# Nanobody mutations against a DUF5615 domain-containing protein from Sulfolobaceae

Target sequence: MIPIIFDLSLKGFYKWCKKRLEYLGFEPMVTPYRYDYQIMIYAELINGIVVTTDKDFLKFKRAVVLKNDKYEKMYVRMLKEIHRILEA

Starting nanobody, numbered sequentially along the chain: QVQLQESGGGLVQAGGSLRLSCAASGRTDSLSVMGWFRKAPGKEREFVAAIVLGSGNTYYADSVKGRFAFSRDNAKNTVYLQMNSLKPEDTAVYYCVAAEKDNRYPLRAEHIDYWGQGTQVTVSS

Here is the predicted structure of the unmutated complex.
């Protein structure tokens, strides 16, 4: 199962989509790390995908960078970006 | 087990450059990450840079990003840290570090598997 690693600022969105992602066969989790470099290295090591609103992650290959919006819209965009990352 | 040997430290004026080297020996095929931490007087040990050995991807603390560059020798048992545009606040003992493939927290100082002996870098105004 592919880990989906949510930034701490997205804890509410994580809770909203946790069961939805699990149903699709993903492993959603909240990051155990504070610093961007730790999150990126952790994602590489476990082959995970980061979900964040932090634009500093735009350069990280396995990151989904979202804008704050209604959770339903954020979820659709997140799934499209996950699909794009997994096909690359 | 793995041994780490740093070299290349010294005294340099602000704006100058130094190149640190770290040679790894022993069971190096068990490692997932190599990197650098630094310790300044009165401060906690601080992450500087790391390379993920499987991918070759490099990562930097914000305080050094754009000024420091990580590289690897063809033998892959030696890593380098090119330090440019040095500032007095870069003054510290620099430690080469490494983590095993099974380490869940490879970038927390208290969980790092291997530490070198350290090399002093002093940047004068």
């Amino acid at each position: 199962m592919i880990p989906i690693i949510f930034d701490l600022s997205l804890k509410g969105f994580y809770k909203w989509c946790k069961k939805r992602l699990e149903y699709l066969g993903f492993e959603p989790m909240v990051t155990p790390y504070r610093y961007d470099y730790q999150i990126m290295i952790y994602a590489e090591l476990i082959n995970g995908i980061v979900v964040t609103t932090d634009k500093d992650f735009l350069k990280f290959k396995r990151a989904v960078v979202l804008k704050n919006d209604k959770y339903e819209k954020m979820y659709v965009r997140m799934l499209k970006e996950i699909h794009r990352i997994l096909e690359a | 087990q793995v041994q780490l040997q740093e070299s290349g430290g010294g005294l340099v004026q602000a704006g100058g450059s130094l190149r640190l080297s770290c040679a790894a020996s022993g069971r190096t095929d068990s490692l997932s990450v190599m990197g650098w931490f630094r310790k300044a007087p009165g401060k906690e040990r601080e992450f500087v840079a790391a390379i993920v050995l499987g991918s070759g991807n490099t990562y930097y603390a914000d305080s050094v990003k754009g000024r420091f560059a990580f590289s690897r020798d063809n033998a892959k048992n030696t890593v380098y840290l090119q330090m440019n545009s040095l500032k007095p606040e870069d003054t510290a003992v620099y430690y080469c570090v490494a983590a095993e493939k099974d380490n869940r927290y490879p970038l927390r100082a208290e969980h790092i598997d291997y530490w070198g002996q350290g090399t002093q870098v002093t940047v004068s105004s």

All structures and binding outcomes here are computed predictions, not measurements.

## Step 1: L107P

If L107P goes into the binder's CDR3, is the predicted complex more or less stable?

Result: Much more stable, so this variant becomes the incumbent, the best design so far. L107 lies against target Y37, Q38 and I41, while proline keeps only I41. Its neighbours gain, however: binder P106 picks up target Y33 and Q38, and binder R104 reaches target I46, although binder R108 loses a hydrogen bond to the backbone of target P32. Proline restricts the backbone and may hold the loop in a better-fitting shape.

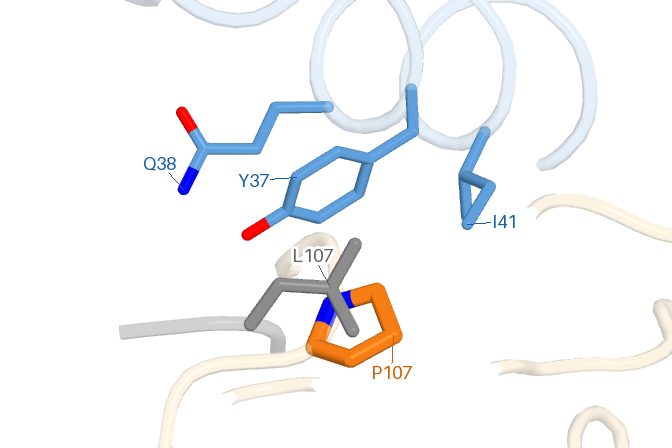
L107P beside target Y37, Q38 and I41, with the old side chain gray, the new one orange and target residues blue. Each close-up shows one of several predicted models, with close polar atoms joined by dashes; the text counts only contacts that most of the models share.

## Step 2: Y59M and R108N

Does a variant with Y59M in CDR2 and R108N in CDR3 at least match the incumbent's predicted binding?

Result: No, it falls far short and is dropped. Binder Y59 rests against target Y37, M40, I41 and E44 and hydrogen-bonds to E44, whereas binder R108 only grazes target Q38. The variant cannot be placed reliably, so its contacts are unknown. Losing the well-connected tyrosine is the likelier cause, but the mutations are not separated.

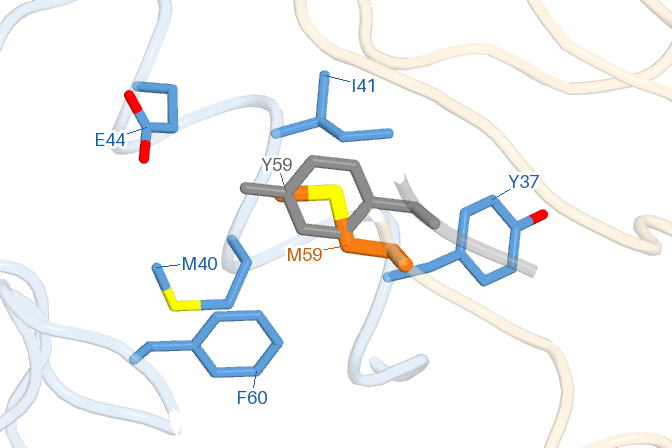
Y59M with target Y37, M40, I41, E44 and F60.

## Step 3: G54R

Can G54R in CDR2 be regarded as beneficial for predicted engagement of the target?

Result: Yes, it is beneficial and joins L107P in the incumbent. Glycine makes no lasting contact here. Arginine hydrogen-bonds to the backbone of target E44 and to target N47, in the loop just past the helix. Its length and hydrogen-bond donors probably let it reach polar groups that glycine leaves unused.

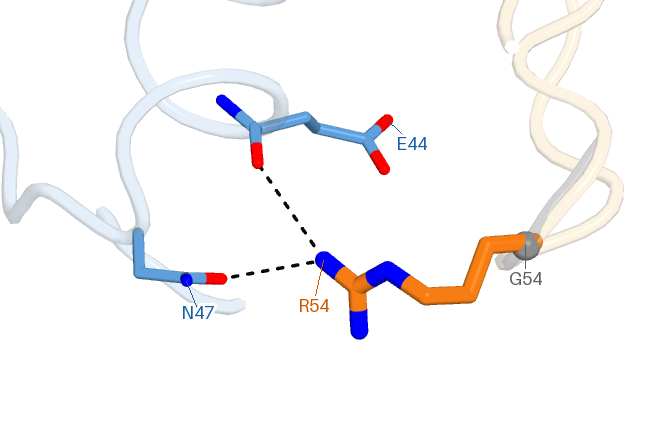
G54R with target E44 and N47.

## Step 4: N57D

Is predicted binding better after N57D in CDR2, or not?

Result: It is much worse, and N57 stays. The asparagine touches target E44 and hydrogen-bonds to it. Aspartate has nearly the same shape, but replaces that bond with a negative charge close to the negative glutamate. It does form a salt bridge with target K61, which apparently cannot offset the repulsion and the missing bond. Binder P106 also loses target I41.

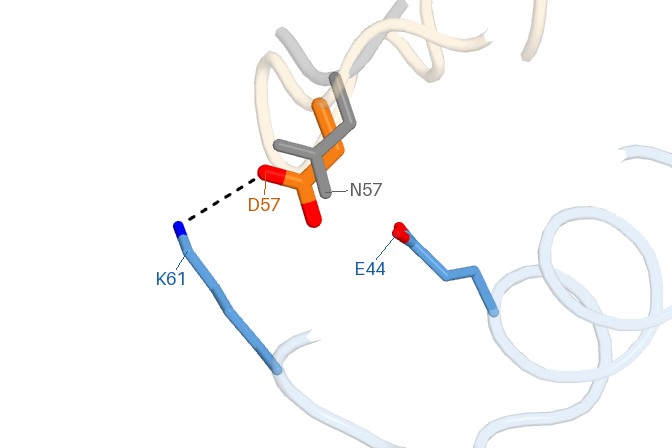
N57D with target E44 and K61.

## Step 5: R108T

With R108T in CDR3, is the modelled complex more or less stable?

Result: About equally stable, so the incumbent keeps R108. Arginine and threonine both merely brush target Q38. The long, positively charged side chain seems to contribute little that a small polar one cannot.

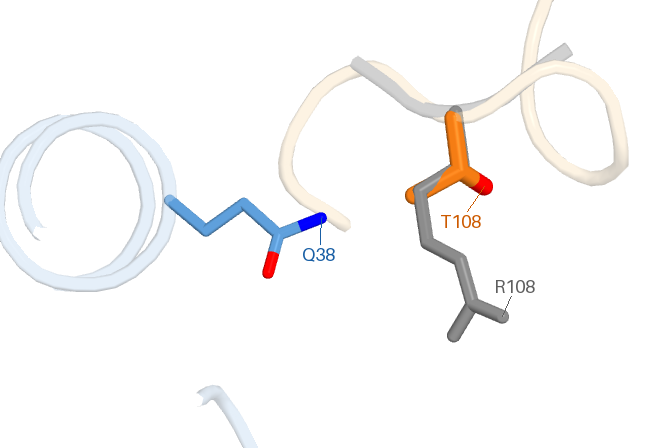
R108T with target Q38.

## Step 6: N57K and Y105W

Is a binder carrying N57K in CDR2 and Y105W in CDR3 expected to be at least as good as the incumbent?

Result: No, it falls well below and is set aside. Lysine still touches target E44 but lacks the asparagine's hydrogen bond, despite its complementary charge. Binder Y105 skims target Y33 and L45, while tryptophan skims target Y42.

The binder also shifts on the target. Its V33 gains target L45, but its V52 and P106 both leave target I41, and P106 loses target Q38. Either mutation could be responsible.

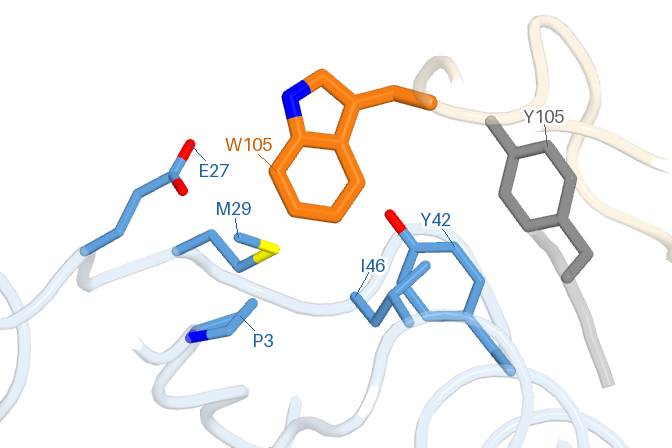
Y105W with target P3, E27, M29, Y42 and I46, the old binder laid onto the new pose.

## Step 7: Y105N

Does Y105N in CDR3 benefit predicted engagement of the target?

Result: No, it is inconsequential and is not adopted. Like tyrosine, asparagine makes only glancing contact with target Y33 and L45. The aromatic ring appears dispensable in this design, as one might expect of a side chain at the rim of an interface.

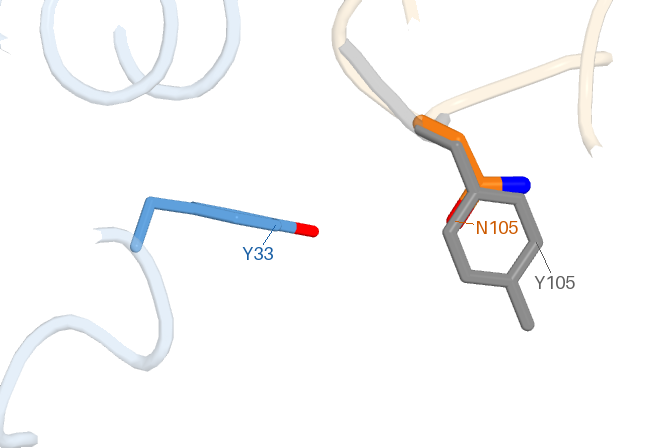
Y105N with target Y33.

## Step 8: P107L

Does computed binding improve when P107L restores the original CDR3 residue?

Result: No, it worsens, and proline remains. P107 sits against target I41, whereas leucine now only brushes target Y37, Q38 and I41. Binder R108 gains target Y33, but binder R104 loses target I46. As in step 1, position 107 affects its neighbours' contacts, which suggests that loop shape matters more here than side-chain size.

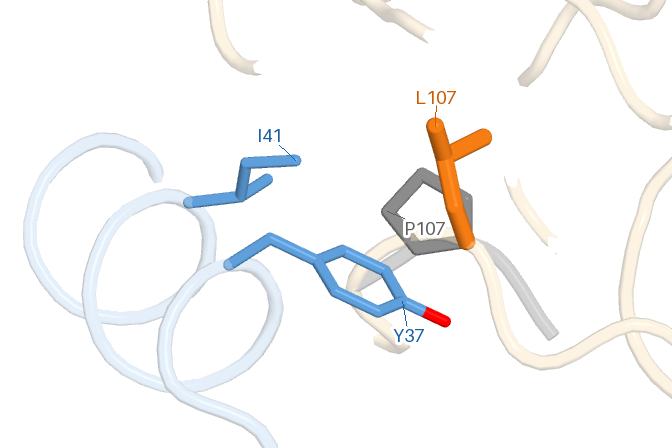
P107L with target Y37 and I41.

## Step 9: P106I

If P106I goes into CDR3, is the complex predicted to be more or less stable?

Result: Far less stable, so P106 is kept. This proline nestles among target Y33, Q38, I41 and Y42, while isoleucine makes only faint contact with target Y33, I41 and L45. Binder V52 loses target I41, and binder K65 approaches the like-charged target K59. New contacts from binder V33 to target L45 and binder R108 to target Y33 do not compensate. Hydrophobicity alone seems insufficient, and the site probably favors proline's compact ring and constrained backbone.

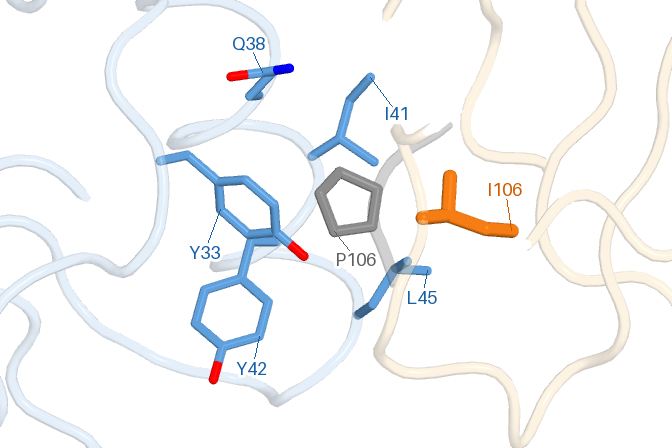
P106I with target Y33, Q38, I41, Y42 and L45.

## Step 10: Y59A

Does the CDR2 mutation Y59A clear the bar set by the incumbent's predicted binding?

Result: No, it misses by a wide margin and is discarded. Alanine retains target Y37 and I41 but gives up the tyrosine's contacts with target M40 and E44, including the hydrogen bond. A methyl group presumably covers too little of the helix, and it has no donor to offer the glutamate.

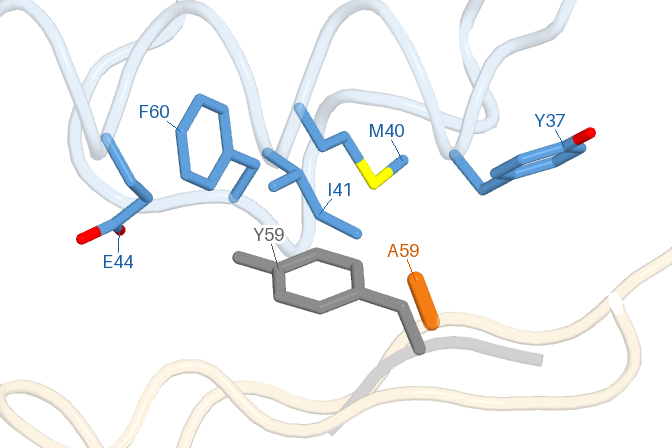
Y59A with target Y37, M40, I41, E44 and F60.

## Step 11: Y59W

Can Y59W in CDR2 be counted as beneficial for modelled binding?

Result: No, it is strongly detrimental, and tyrosine stays. Tryptophan preserves contact with target Y37, M40 and I41 and adds target F60, but loses both the contact and the hydrogen bond with target E44. In CDR3, binder P107 gains target Y37 while binder P106 loses target I41. With both a smaller and a larger replacement faring poorly, the likely requirement is tyrosine's particular fit, with a hydroxyl placed to reach E44.

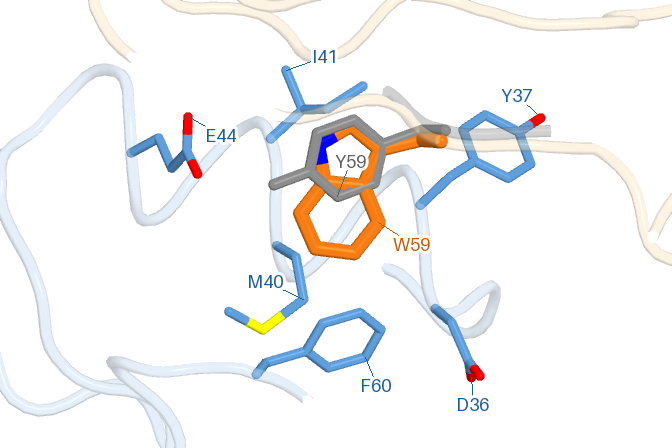
Y59W with target D36, Y37, M40, I41, E44 and F60.

## Step 12: S32Y and Y59W

Is binding expected to be better with S32Y in CDR1 and Y59W in CDR2 together, or not?

Result: It is far worse, and neither is retained. In the incumbent, binder S32 just grazes target L45, while binder Y59 spans the helix and bonds to target E44. The variant yields no trustworthy binding arrangement to inspect. Y59W is already costly alone, so S32Y provides no rescue, though its own effect is unknown.

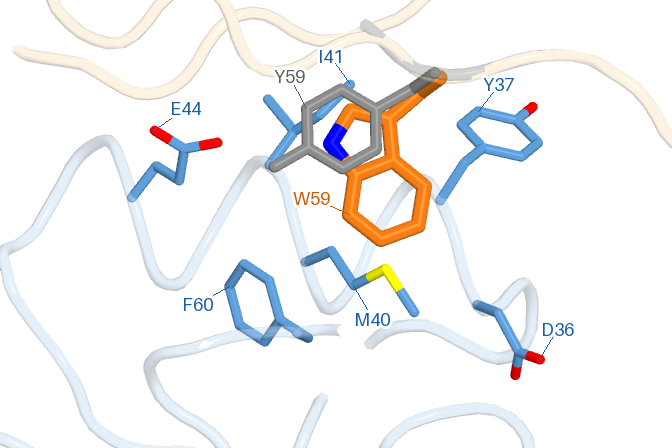
Y59W with target D36, Y37, M40, I41, E44 and F60, the variant laid onto the earlier design's pose.

## Step 13: R104L and R108I

If R104L and R108I both enter CDR3, is the computed complex more or less stable?

Result: More stable, and both join L107P and G54R in the incumbent. Binder R104 contacts target I46, and leucine extends this to target L45 as well. Binder R108 only brushes target Q38, whereas isoleucine settles against target Y33. Nonpolar side chains plausibly suit these aliphatic and aromatic surfaces better than charged ones, but the gain cannot be assigned to either mutation alone.

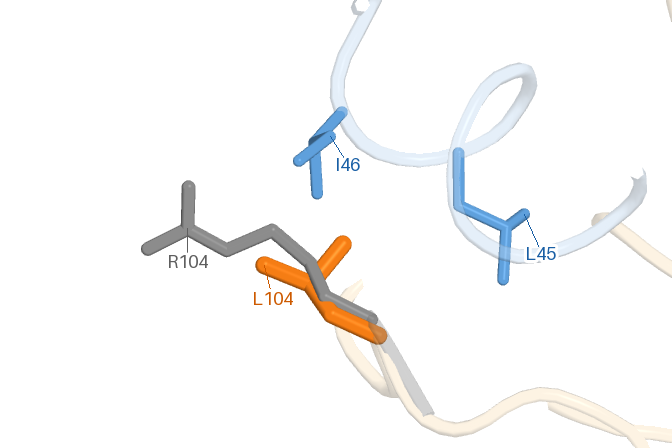
R104L with target L45 and I46.

## Step 14: P107G

Does the CDR3 variant P107G at least equal the incumbent in predicted binding?

Result: No, it falls far behind, so proline is retained. Glycine gives up target I41 and only skims target Y37 and Q38. Binder V52, L104 and P106 lose target I41, L45 and Y33, respectively, while binder V33, framework F47 and L104 gain target L45, I41 and Y42. This broad rearrangement fits the idea that proline organizes the loop, a job for which flexible glycine is poorly suited.

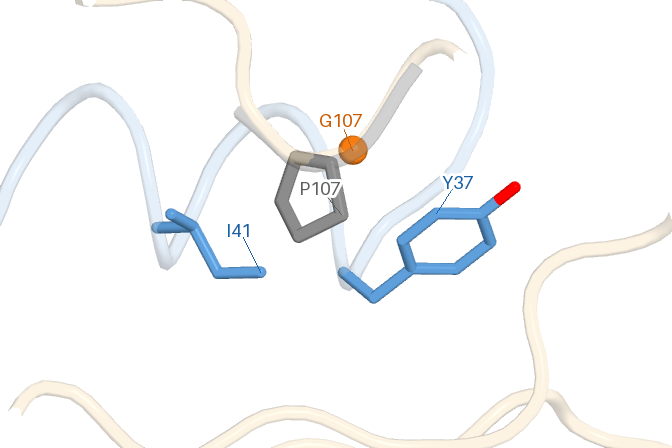
P107G with target Y37 and I41.

## Step 15: V33L and S55A

Are V33L in CDR1 and S55A in CDR2 jointly beneficial for predicted engagement?

Result: No, the pair is detrimental and is left out. Binder position 33 trades a marginal contact with target L45 for an equally marginal one with target I41. Alanine lacks the hydroxyl of binder S55 and loses its hydrogen bond to target E44. Binder P107 gains target Y37. The missing bond is a reasonable explanation, although a cost from the larger leucine cannot be excluded.

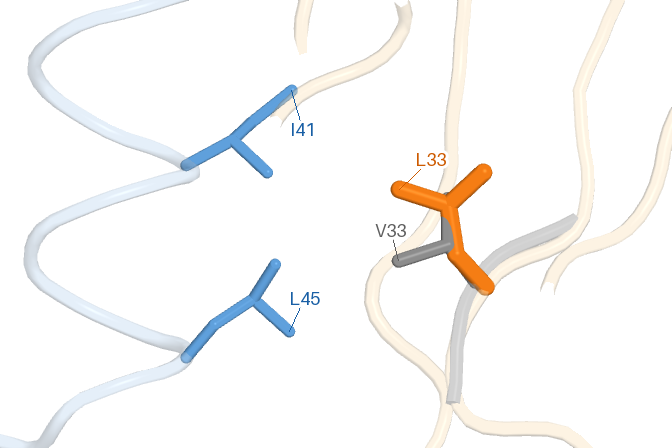
V33L with target I41 and L45.

## Step 16: Y59P and P107L

Is modelled binding better after Y59P in CDR2 and P107L in CDR3, or not?

Result: It is worse, and the incumbent stands. In this design binder Y59 contacts target M40, I41 and E44. Proline meets target Y37 and I41 instead, with no hydrogen bond to E44. Position 107 touches target I41 as either residue. Binder N57 gains target F60 and binder I108 gains target Q38, but binder V52 loses target I41. Both mutations remove residues favored in earlier steps, so both may contribute.

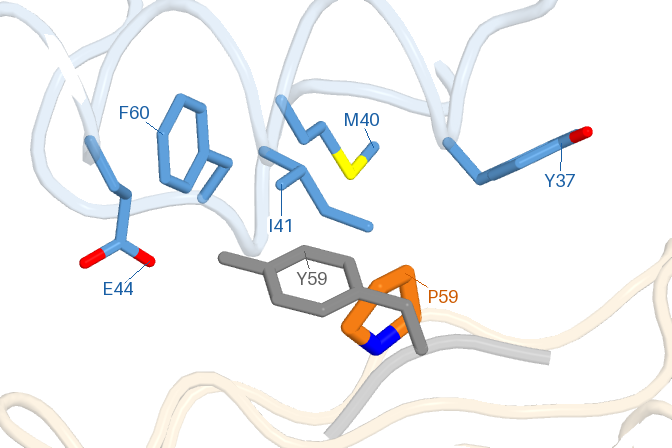
Y59P with target Y37, M40, I41, E44 and F60.

## Step 17: L104H and I108R

With L104H and I108R in CDR3, is the predicted complex more or less stable?

Result: Less stable, so L104 and I108 remain. Histidine keeps target I46 but loses the leucine's contact with target L45. Arginine only grazes target Y33 and Q38, where isoleucine lies against Y33. This mirrors step 13 and supports a preference for nonpolar side chains, again without separating the positions.

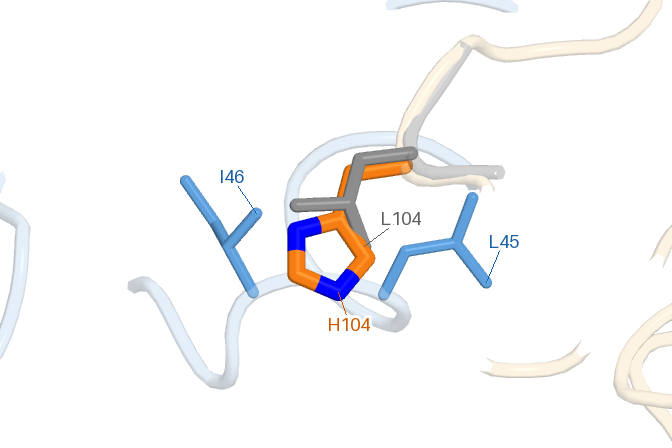
L104H with target L45 and I46.

## The best design

The final incumbent carries G54R, R104L, L107P and R108I. It has a confidently modelled interface and is predicted to bind far better than the starting nanobody.

Final sequence: QVQLQESGGGLVQAGGSLRLSCAASGRTDSLSVMGWFRKAPGKEREFVAAIVLRSGNTYYADSVKGRFAFSRDNAKNTVYLQMNSLKPEDTAVYYCVAAEKDNLYPPIAEHIDYWGQGTQVTVSS

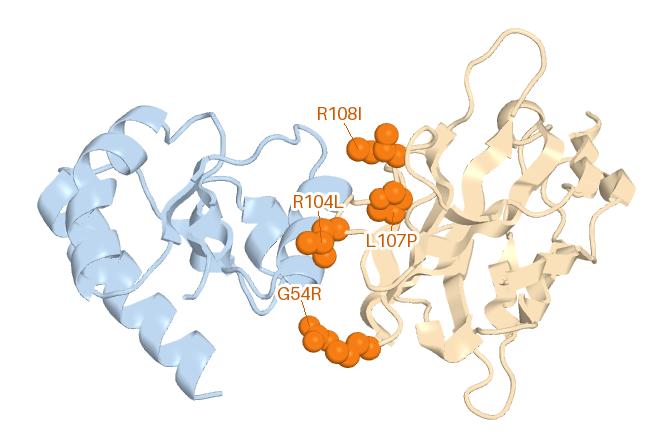
The final complex, with the target pale blue, the binder pale orange and side chains that differ from the start as orange spheres.

## What this target wants from a binder

The predictions favor a binder that covers the target helix from Y37 to I46, along with nearby Y33 and N47.

Around target E44, they favor well-placed hydrogen-bond donors in CDR2. Binder S55, N57 and Y59 bond to this glutamate, and R54 reaches its backbone and target N47. Y59 also covers target M40 and I41, and every variant replacing it scores lower. Binder V52 adds nonpolar contact with target I41, and framework F47 with target Y37.

In CDR3, they favor a rigid, nonpolar surface. Binder P106 fits among target Y33, Q38, I41 and Y42, while P107 touches I41 and probably shapes the loop. Binder L104 and I108, favored as a pair, cover target L45, I46 and Y33. Binder position 105 tolerates asparagine in place of tyrosine.

The predictions argue against placing a negative charge beside target E44, removing hydrogen bonds to it, replacing either CDR3 proline, or making binder positions 104 and 108 both polar.